Biochemist: The target is L-threonylcarbamoyladenylate synthase from unclassified Acidobacteriota: MRSAGCRRPGSLLFVRDSRADPLRGTPRSSVMGMGYSRCRTPGYRRNPDVQQIQHIDPHGPDPVVIDRAAALLRAGELVAYPTETFYGLAGDPLNPEAVELIFAAKERPDRMALPLIAADREAVRSAVHEFSDSAERLAAALWPGALTLVLPASPALSPRLLGGGQTVGIRISPHAVALALARAFGSAIVATSANRSGQPAPMTAAEVRVALGGHVSLVLDGGPTRGGQASTVLDLTLNPPRLVRSGAVPVSVVEQVLGRRVT

The starting nanobody, numbered sequentially along its chain, is: EVQLVESGGGLVQPGGSLRLSCAASGFSFDYYSMSWVRQAPGKGLEWVATISGSSSTKDYVDSVKGRFTISRDNAKKSLYLQMNSLRAEDTAVYYCARYNNLFNYFPYRGQGTLVTVSS

Predicted structure:
């Protein structure tokens, strides 16, 4: 079992609300993956020269490599991985210590929420409080795809992840490595670019290593990514919906699916 | 569609053994961690064991450690639970489930197989 922060988990499961079966080898917790790290800072290595870069086929990722990455996420550590555009940085969105490591690694402003990737619609439903009729229409038409929907957040998510707000951005990515990692992890994962805030998003594992150094326990090296536009971000918690970021899905396509304009 | 079909349950005396099987289809089985969960009469769901997609990681609830072994065969899309040294308190319906990182949340599970441990 575990404690908030000071016990190393021995299981795939971590987290936690149920005091009813505490001793636990609970492979289950909402507050931590295999939970939460002990009193050490997760994601750091005592010898940064031993950072691990692991090759992975970006089109047919090896389940053994994916399982290793998922186990690191459950331990509260950070993993970088390729997407169809840039390298992303994953952490456990339910583990406040992992979320803090992401903010520290990226030097990210406290008020900037971290977006998520899910492997399927059930994982999306677990991360959000409600999934509106508009969200259903957009998901049916455009997911998997490069559209991030901002929706009311599940109370299970770390408040730090939300930047002090009550909404979360989420998508189902089409990228095989991102999907495999989220599947193996068993819920949505953090999906922010693997760079310091304000710097260019990295397109290679080497650029991730330069940008983030010892903050990342494992880089999944799927070769160079293509770059290009990031996901389109649409805030469905507002009426009318607000286009937060132009991206790979054109706003005209979004408006066509919704049958209405966005601002 | 995700389908999970459990089998192998039955009546067994205390100290006996059973092996449960689960046939999976309709999803990328190799990439998902899989769990066994059980429900004793009149109780809620209790997590029993989880195995990672590659079988590199296995974990068990304390009450079954040393007695139960989870395994999988990805070529056959099958999950197994070998249950030894069975006790009366192991009596439950056993479900095969896709692992979910949230506590007590198993939206993808089969219909279950009954294990009764009784003298």
């Amino acid at each position: 079992m575990r404690s908030a922060g000071c016990r190393r988990p021995g299981s795939l499961l971590f987290v936690r609300d149920s005091r009813a079966d505490p001793l636990r080898g609970t492979p289950r917790s909402s507050v931590m993956g295999m939970g939460y790290s002990r009193c050490r800072t997760p994601g750091y290595r005592r010898n940064p020269d031993v950072q691990q870069i692991q090759h992975i086929d970006p089109h047919g990722p090896d389940p053994v490599v994916i399982d290793r990455a998922a186990a690191l996420l459950r331990a509260g550590e950070l993993v970088a991985y390729p997407t169809e555009t840039f390298y992303g940085l994953a952490g456990d969105p339910l583990n406040p210590e992992a979320v803090e490591l992401i903010f520290a690694a990226k030097e990210r402003p406290d008020r900037m929420a971290l977006p998520l990737i899910a492997a399927d619609r059930e994982a999306v439903r677990s991360a959000v409080h409600e999934f509106s009729d508009s969200a259903e229409r957009l998901a049916a038409a455009l997911w998997p795809g490069a559209l991030t929907l901002v929706l009311p957040a599940s109370p299970a998510l770390s408040p730090r992840l939300l930047g002090g707000g009550q909404t979360v951005g989420i998508r189902i990515s089409p990228h095989a490595v991102a999907l495999a990692l989220a599947r193996a992890f068993g819920s949505a994962i953090v999906a922010t670019s693997a760079n310091r805030s304000g710097q260019p998003a990295p397109m290679t594992a080497a650029e991730v290593r330069v940008a983030l150094g010892g903050h990342v326990s494992l880089v999944l090296d799927g070769g160079p990514t293509r770059g290009g536009q990031a996901s389109t971000v649409l805030d469905l918690t507002l009426n009318p919906p607000r286009l937060v970021r132009s991206g790979a899905v054109p706003v005209s396509v979004v408006e066509q699916v919704l049958g209405r304009r966005v601002t | 569609e995700v389908q999970l079909v459990e089998s192998g349950g039955g009546l067994v005396q205390p100290g006996g053994s059973l092996r449960l099987s689960c046939a999976a289809s309709g999803f990328s089985f190799d990439y998902y961690s899989m769990s066994w969960v059980r429900q004793a009469p009149g109780k809620g769901l209790e997590w029993v064991a989880t195995i990672s997609g590659s079988s590199s990681t296995k974990d068990y609830v304390d009450s079954v450690k040393g007695r139960f072994t989870i395994s999988r065969d990805n070529a056959k899309k099958s999950l197994y639970l070998q249950m030894n040294s069975l006790r009366a308190e192991d009596t439950a319906v056993y479900y095969c489930a896709r692992y979910n990182n949230l506590f007590n949340y198993f939206p993808y599970r089969g219909q279950g197989t009954l294990v009764t441990v009784s003298s």

Structural biologist: Every structure and binding outcome here is computed rather than measured.

Biochemist: Is S54L good or bad for binding?

Structural biologist: Very bad, the prediction says. In CDR2, S54 hydrogen-bonds to target D67 through both side chain and backbone, and rests against target P63 and V64. Leucine is bulkier and lacks the hydroxyl, which probably spoils that fit, though the mutant cannot be placed reliably.

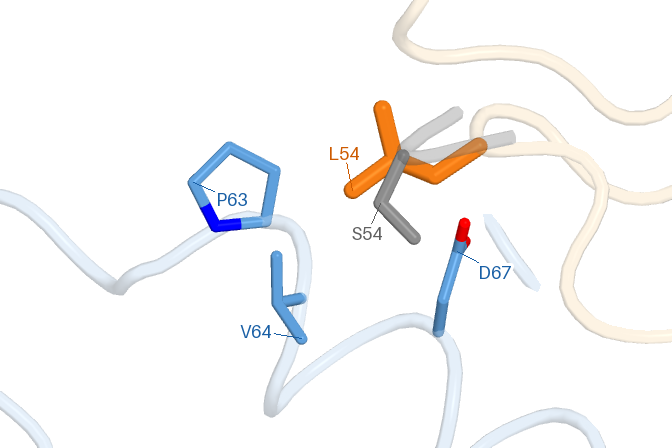
S54L beside target P63, V64 and D67, with the old side chain gray, the new one orange and target residues blue. In every panel, a dashed line is a polar contact in that particular model; the description keeps to bonds found in a majority of the models.

Biochemist: What's the verdict on Y99W with F103E?

Structural biologist: Unfavourable, with weaker predicted binding. In CDR3, Y99 contacts target R74 and G186, while F103 meets target F14 and T26. One ring grows and the other gives way to a charge. The resulting pose is uncertain, and either mutation could be responsible.

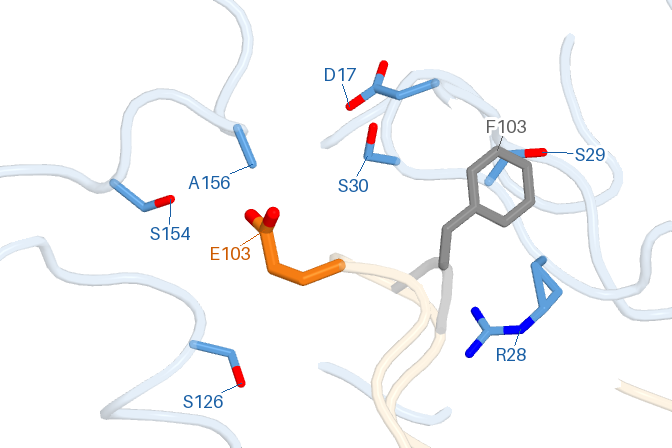
F103E laid onto the baseline pose, near target D17, R28 and S126.

Biochemist: Would Y99A with F103T hurt the binder's grip?

Structural biologist: Yes, it is expected to weaken greatly, and no dependable pose emerges. Removing both aromatic rings plausibly costs packing surface, but their separate contributions are unknown.

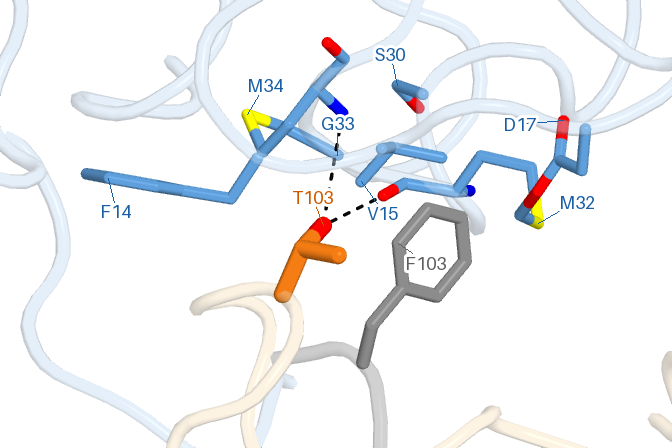
F103T with target F14, V15, D17 and M32.

Biochemist: What is expected of N100V relative to the baseline?

Structural biologist: Likely impaired. N100, in CDR3, only grazes target R28 and G186, and the valine mutant has no trustworthy placement, so the contacts don't explain the loss.

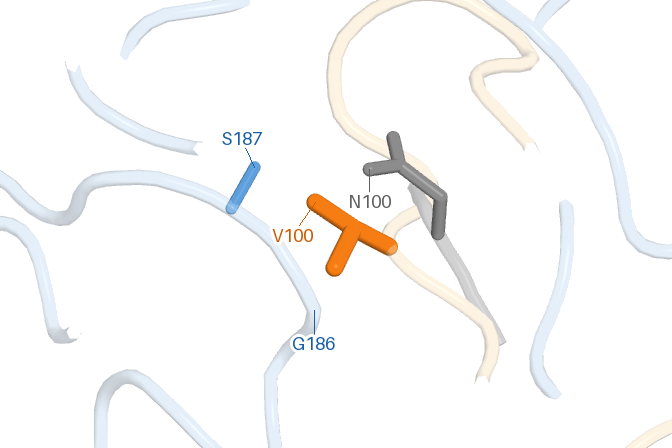
N100V laid onto the baseline pose, near target G186 and S187.

Biochemist: Up, down or flat: how does R98N affect binding?

Structural biologist: Down, in the prediction. R98, in CDR3, forms a salt bridge with target D120. The mutant's pose is unresolved, but a short, neutral asparagine cannot supply that charge pairing.

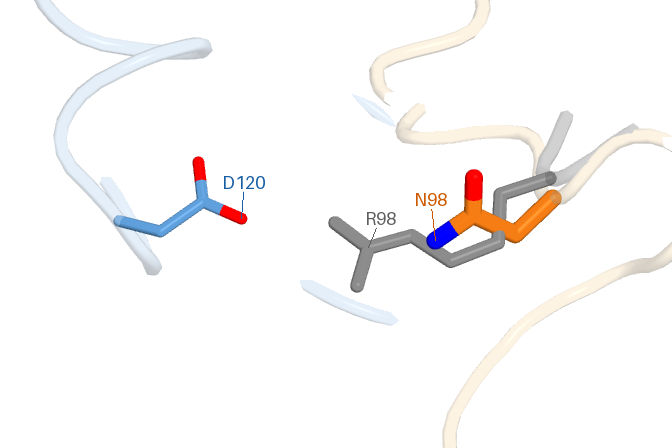
R98N laid onto the baseline pose, near target D120.

Biochemist: Good or bad for binding: N101R?

Structural biologist: Very good, as modelled, and it becomes the baseline. N101, in CDR3, lies against target F185 and G186, with a backbone-to-backbone hydrogen bond to the latter. In a shifted pose, arginine keeps these, touches target R74 and forms a salt bridge with target D92. Its reach and positive charge probably explain the gain.

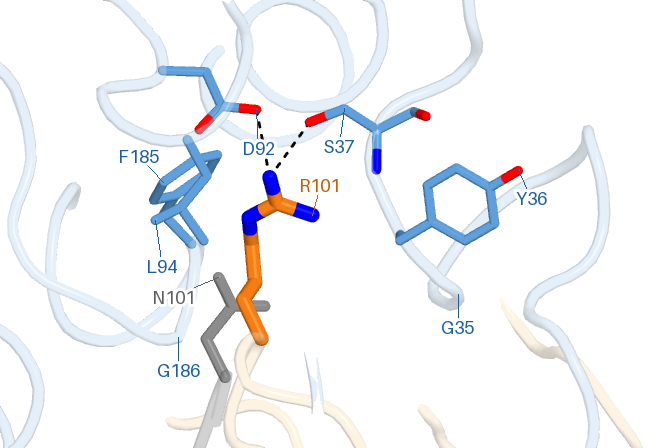
N101R among target D92, L94, F185 and G186.

Biochemist: What's the verdict on L102H with Y105R?

Structural biologist: Strongly unfavourable, with much weaker predicted binding. In CDR3, histidine retains leucine's contacts with target L94 and S126 but is more polar. Arginine gives up tyrosine's hydrogen bond to target E122 and finds no stable partner. The pose moves, and binder R101 loses its packing against target R74 and G186. Neither mutation can be blamed individually.

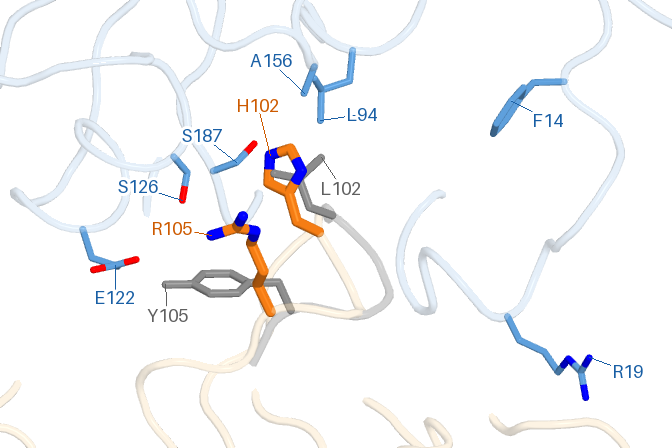
L102H and Y105R near target L94, E122 and S126.

Biochemist: Would Y105S hurt the binder's grip?

Structural biologist: No, it is predicted to improve it, and the baseline takes it on. Serine also gives up the hydrogen bond to target E122 and makes no lasting contact, but the pose shifts and binder R98 gains a salt bridge with that glutamate. A small side chain may leave room for this rearrangement.

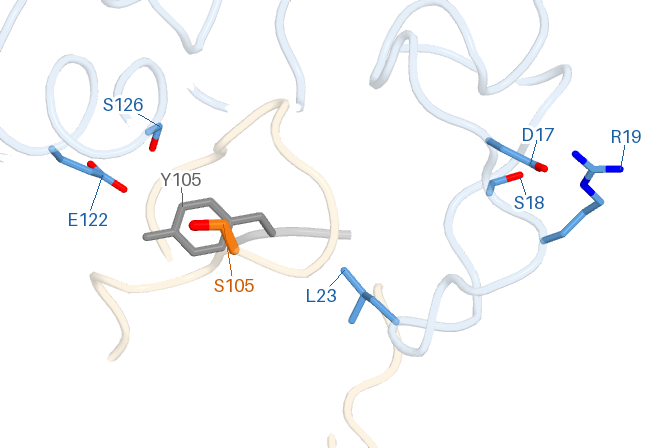
Y105S near target R19, L23 and E122.

Biochemist: How should S54D compare with the baseline?

Structural biologist: Severely impaired, by the prediction, with no reliable pose. Aspartate would put a negative charge beside target D67, where serine donates a hydrogen bond. Taken with leucine's result, this suggests the site needs a small, neutral donor.

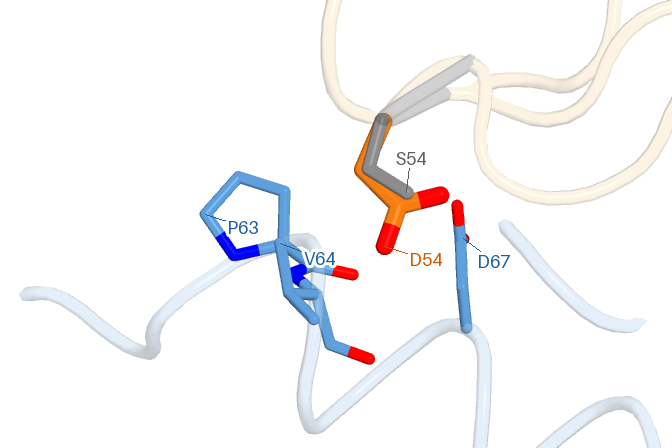
S54D laid onto the baseline pose, beside target P63, V64 and D67.

Biochemist: Up, down or flat for G53N?

Structural biologist: Predicted binding goes down. This CDR2 glycine's backbone hydrogen bond to target D67 becomes a simple packing contact. Binder S56 gains a hydrogen bond to that aspartate, but binder S54 leaves target P63 and binder R98 loses its bridge to target E122. A side chain here may crowd the loop.

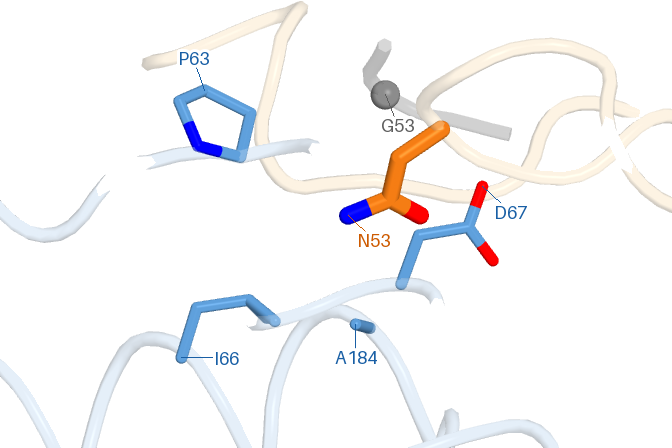
G53N near target P63, I66, D67 and A184.

Biochemist: Is S52T with F103T good or bad?

Structural biologist: Good for predicted binding, and both join the baseline. In CDR2, T52 keeps serine's hydrogen bond to target D67 and adds contact with target L12, plausibly through its extra methyl. Binder F103 by now only brushes target D21, whereas T103 sits against target S126. As the pose adjusts, binder N100 hydrogen-bonds to that serine and binder L102 reaches target A127, though binder Y99 leaves target G186. The credit belongs to the pair.

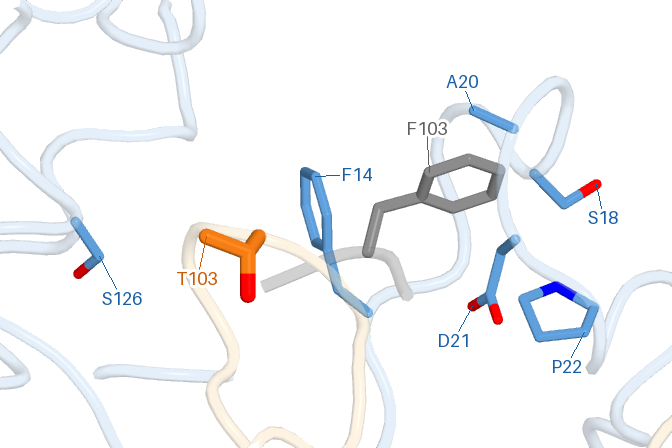
F103T near target F14, D21 and S126.

Biochemist: What's the verdict on L102V?

Structural biologist: Very unfavourable for computed binding. Leucine nestles among target L94, S126, A127 and L157. Valine, in a shifted pose, keeps only the first two, so it seems too short to fill this largely hydrophobic patch.

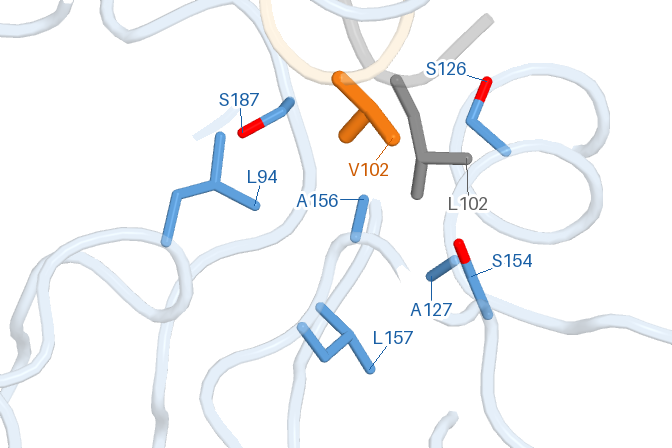
L102V among target L94, S126, A127 and L157.

Biochemist: Would S28T with N100R hurt the grip?

Structural biologist: Yes, the predicted weakening is large. In CDR1, T28 nearly loses serine's contact with target R183. Binder N100 hydrogen-bonds to target E122 and S126; arginine keeps the latter bond and forms a salt bridge with the glutamate. The binder shifts, gaining contacts with target D21, P22 and L23, while its Y31 leaves target I66 and its L102 leaves target A127. The lost packing may outweigh the gains, but neither mutation is isolated.

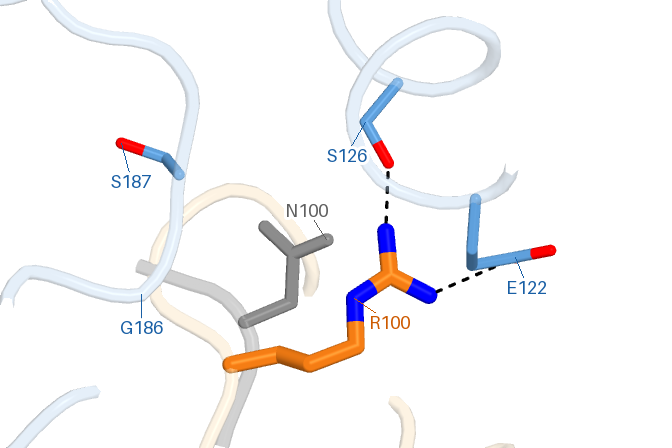
N100R near target E122, S126 and G186.

Biochemist: What is expected of R101D against the baseline?

Structural biologist: Likely much impaired. Arginine now lies against target F14, F185 and G186 and pairs with target D92. Aspartate shortens the side chain and reverses its charge, presumably breaking that pairing, although no convincing pose is available.

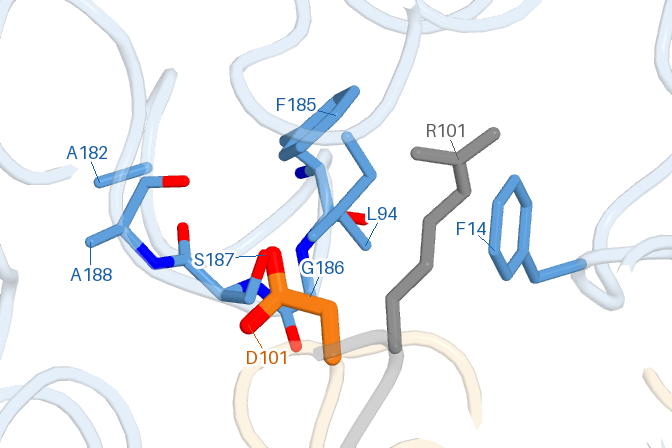
R101D laid onto the baseline pose, near target F14, F185 and G186.

Biochemist: Up, down or flat for N104L?

Structural biologist: Sharply down, as modelled. N104, in CDR3, only skims target F14 and D21, while leucine settles against that phenylalanine. The pose changes, and binder D59 and Y99 gain contacts. However, binder T52 loses its hydrogen bond to target D67, and binder L102 leaves target A127. The local gain seems to come at the expense of better interactions elsewhere.

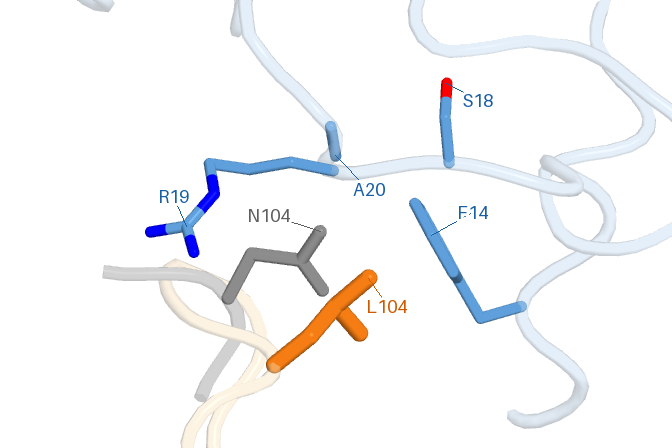
N104L near target F14 and R19, with the old binder laid onto the new pose.

Biochemist: Good or bad: S56R?

Structural biologist: Bad for predicted binding. S56, in CDR2, hardly meets target D67, and arginine instead leans on target V64 as the pose shifts. These contacts offer no clear reason for the decline.

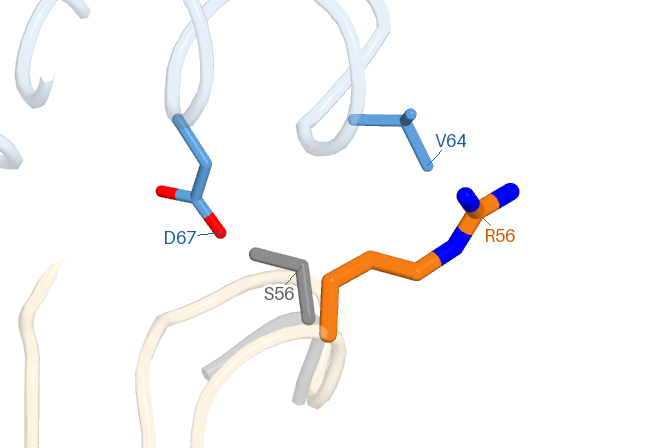
S56R beside target V64 and D67.

Biochemist: What's the verdict on S28K?

Structural biologist: Unfavourable, with far weaker expected binding. Like serine, lysine contacts target R183, while the pose shifts and binder N104 meets target F14. Repulsion between the two positive side chains is plausible, but the contacts don't establish it.

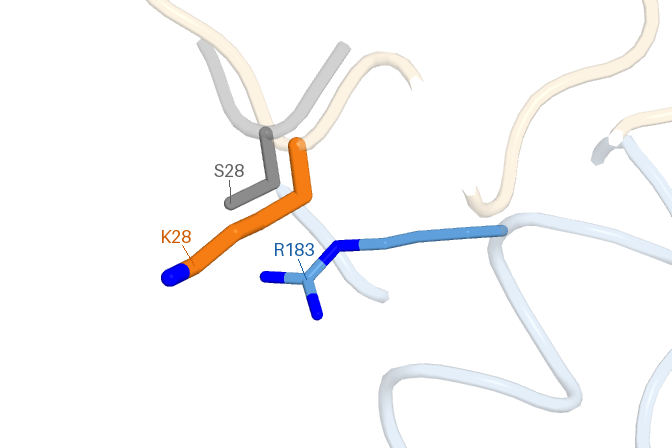
S28K beside target R183.

Biochemist: Which design comes out best overall?

Structural biologist: The one carrying S52T, N101R, F103T and Y105S. It is predicted to bind far better than the start, with a confidently modelled interface: EVQLVESGGGLVQPGGSLRLSCAASGFSFDYYSMSWVRQAPGKGLEWVATITGSSSTKDYVDSVKGRFTISRDNAKKSLYLQMNSLRAEDTAVYYCARYNRLTNSFPYRGQGTLVTVSS

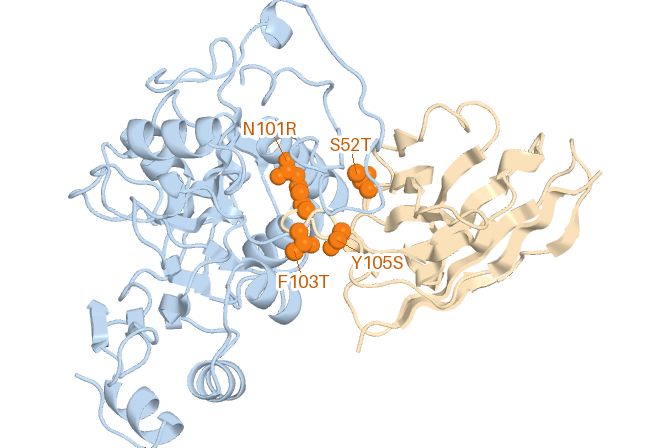
The final complex, with the target pale blue, the binder pale orange and the side chains of S52T, N101R, F103T and Y105S as orange spheres.

Biochemist: So what does this target want from a binder?

Structural biologist: The predictions favour a compact CDR2 around target D67, with threonine at 52, glycine at 53 and serine at 54 supplying hydrogen bonds. In CDR3, they favour arginines at 98 and 101 to pair with target D120 and D92, asparagine at 100 to bond with target E122 and S126, and leucine at 102 to span the patch around target L94 and L157. Serine suits 105, while the threonines at 52 and 103 are supported only together. In CDR1, Y31 contacts target P61, P63 and R183, though no mutant tests it.

The predictions argue against bulk at binder positions 53 and 54, negative charge at 54 or 101, a shorter side chain at 102, leucine at 104, and long, positive side chains at 28 or 56. An added contact seems worthwhile chiefly when the CDR2 hydrogen bonds and the packing of binder L102 survive it.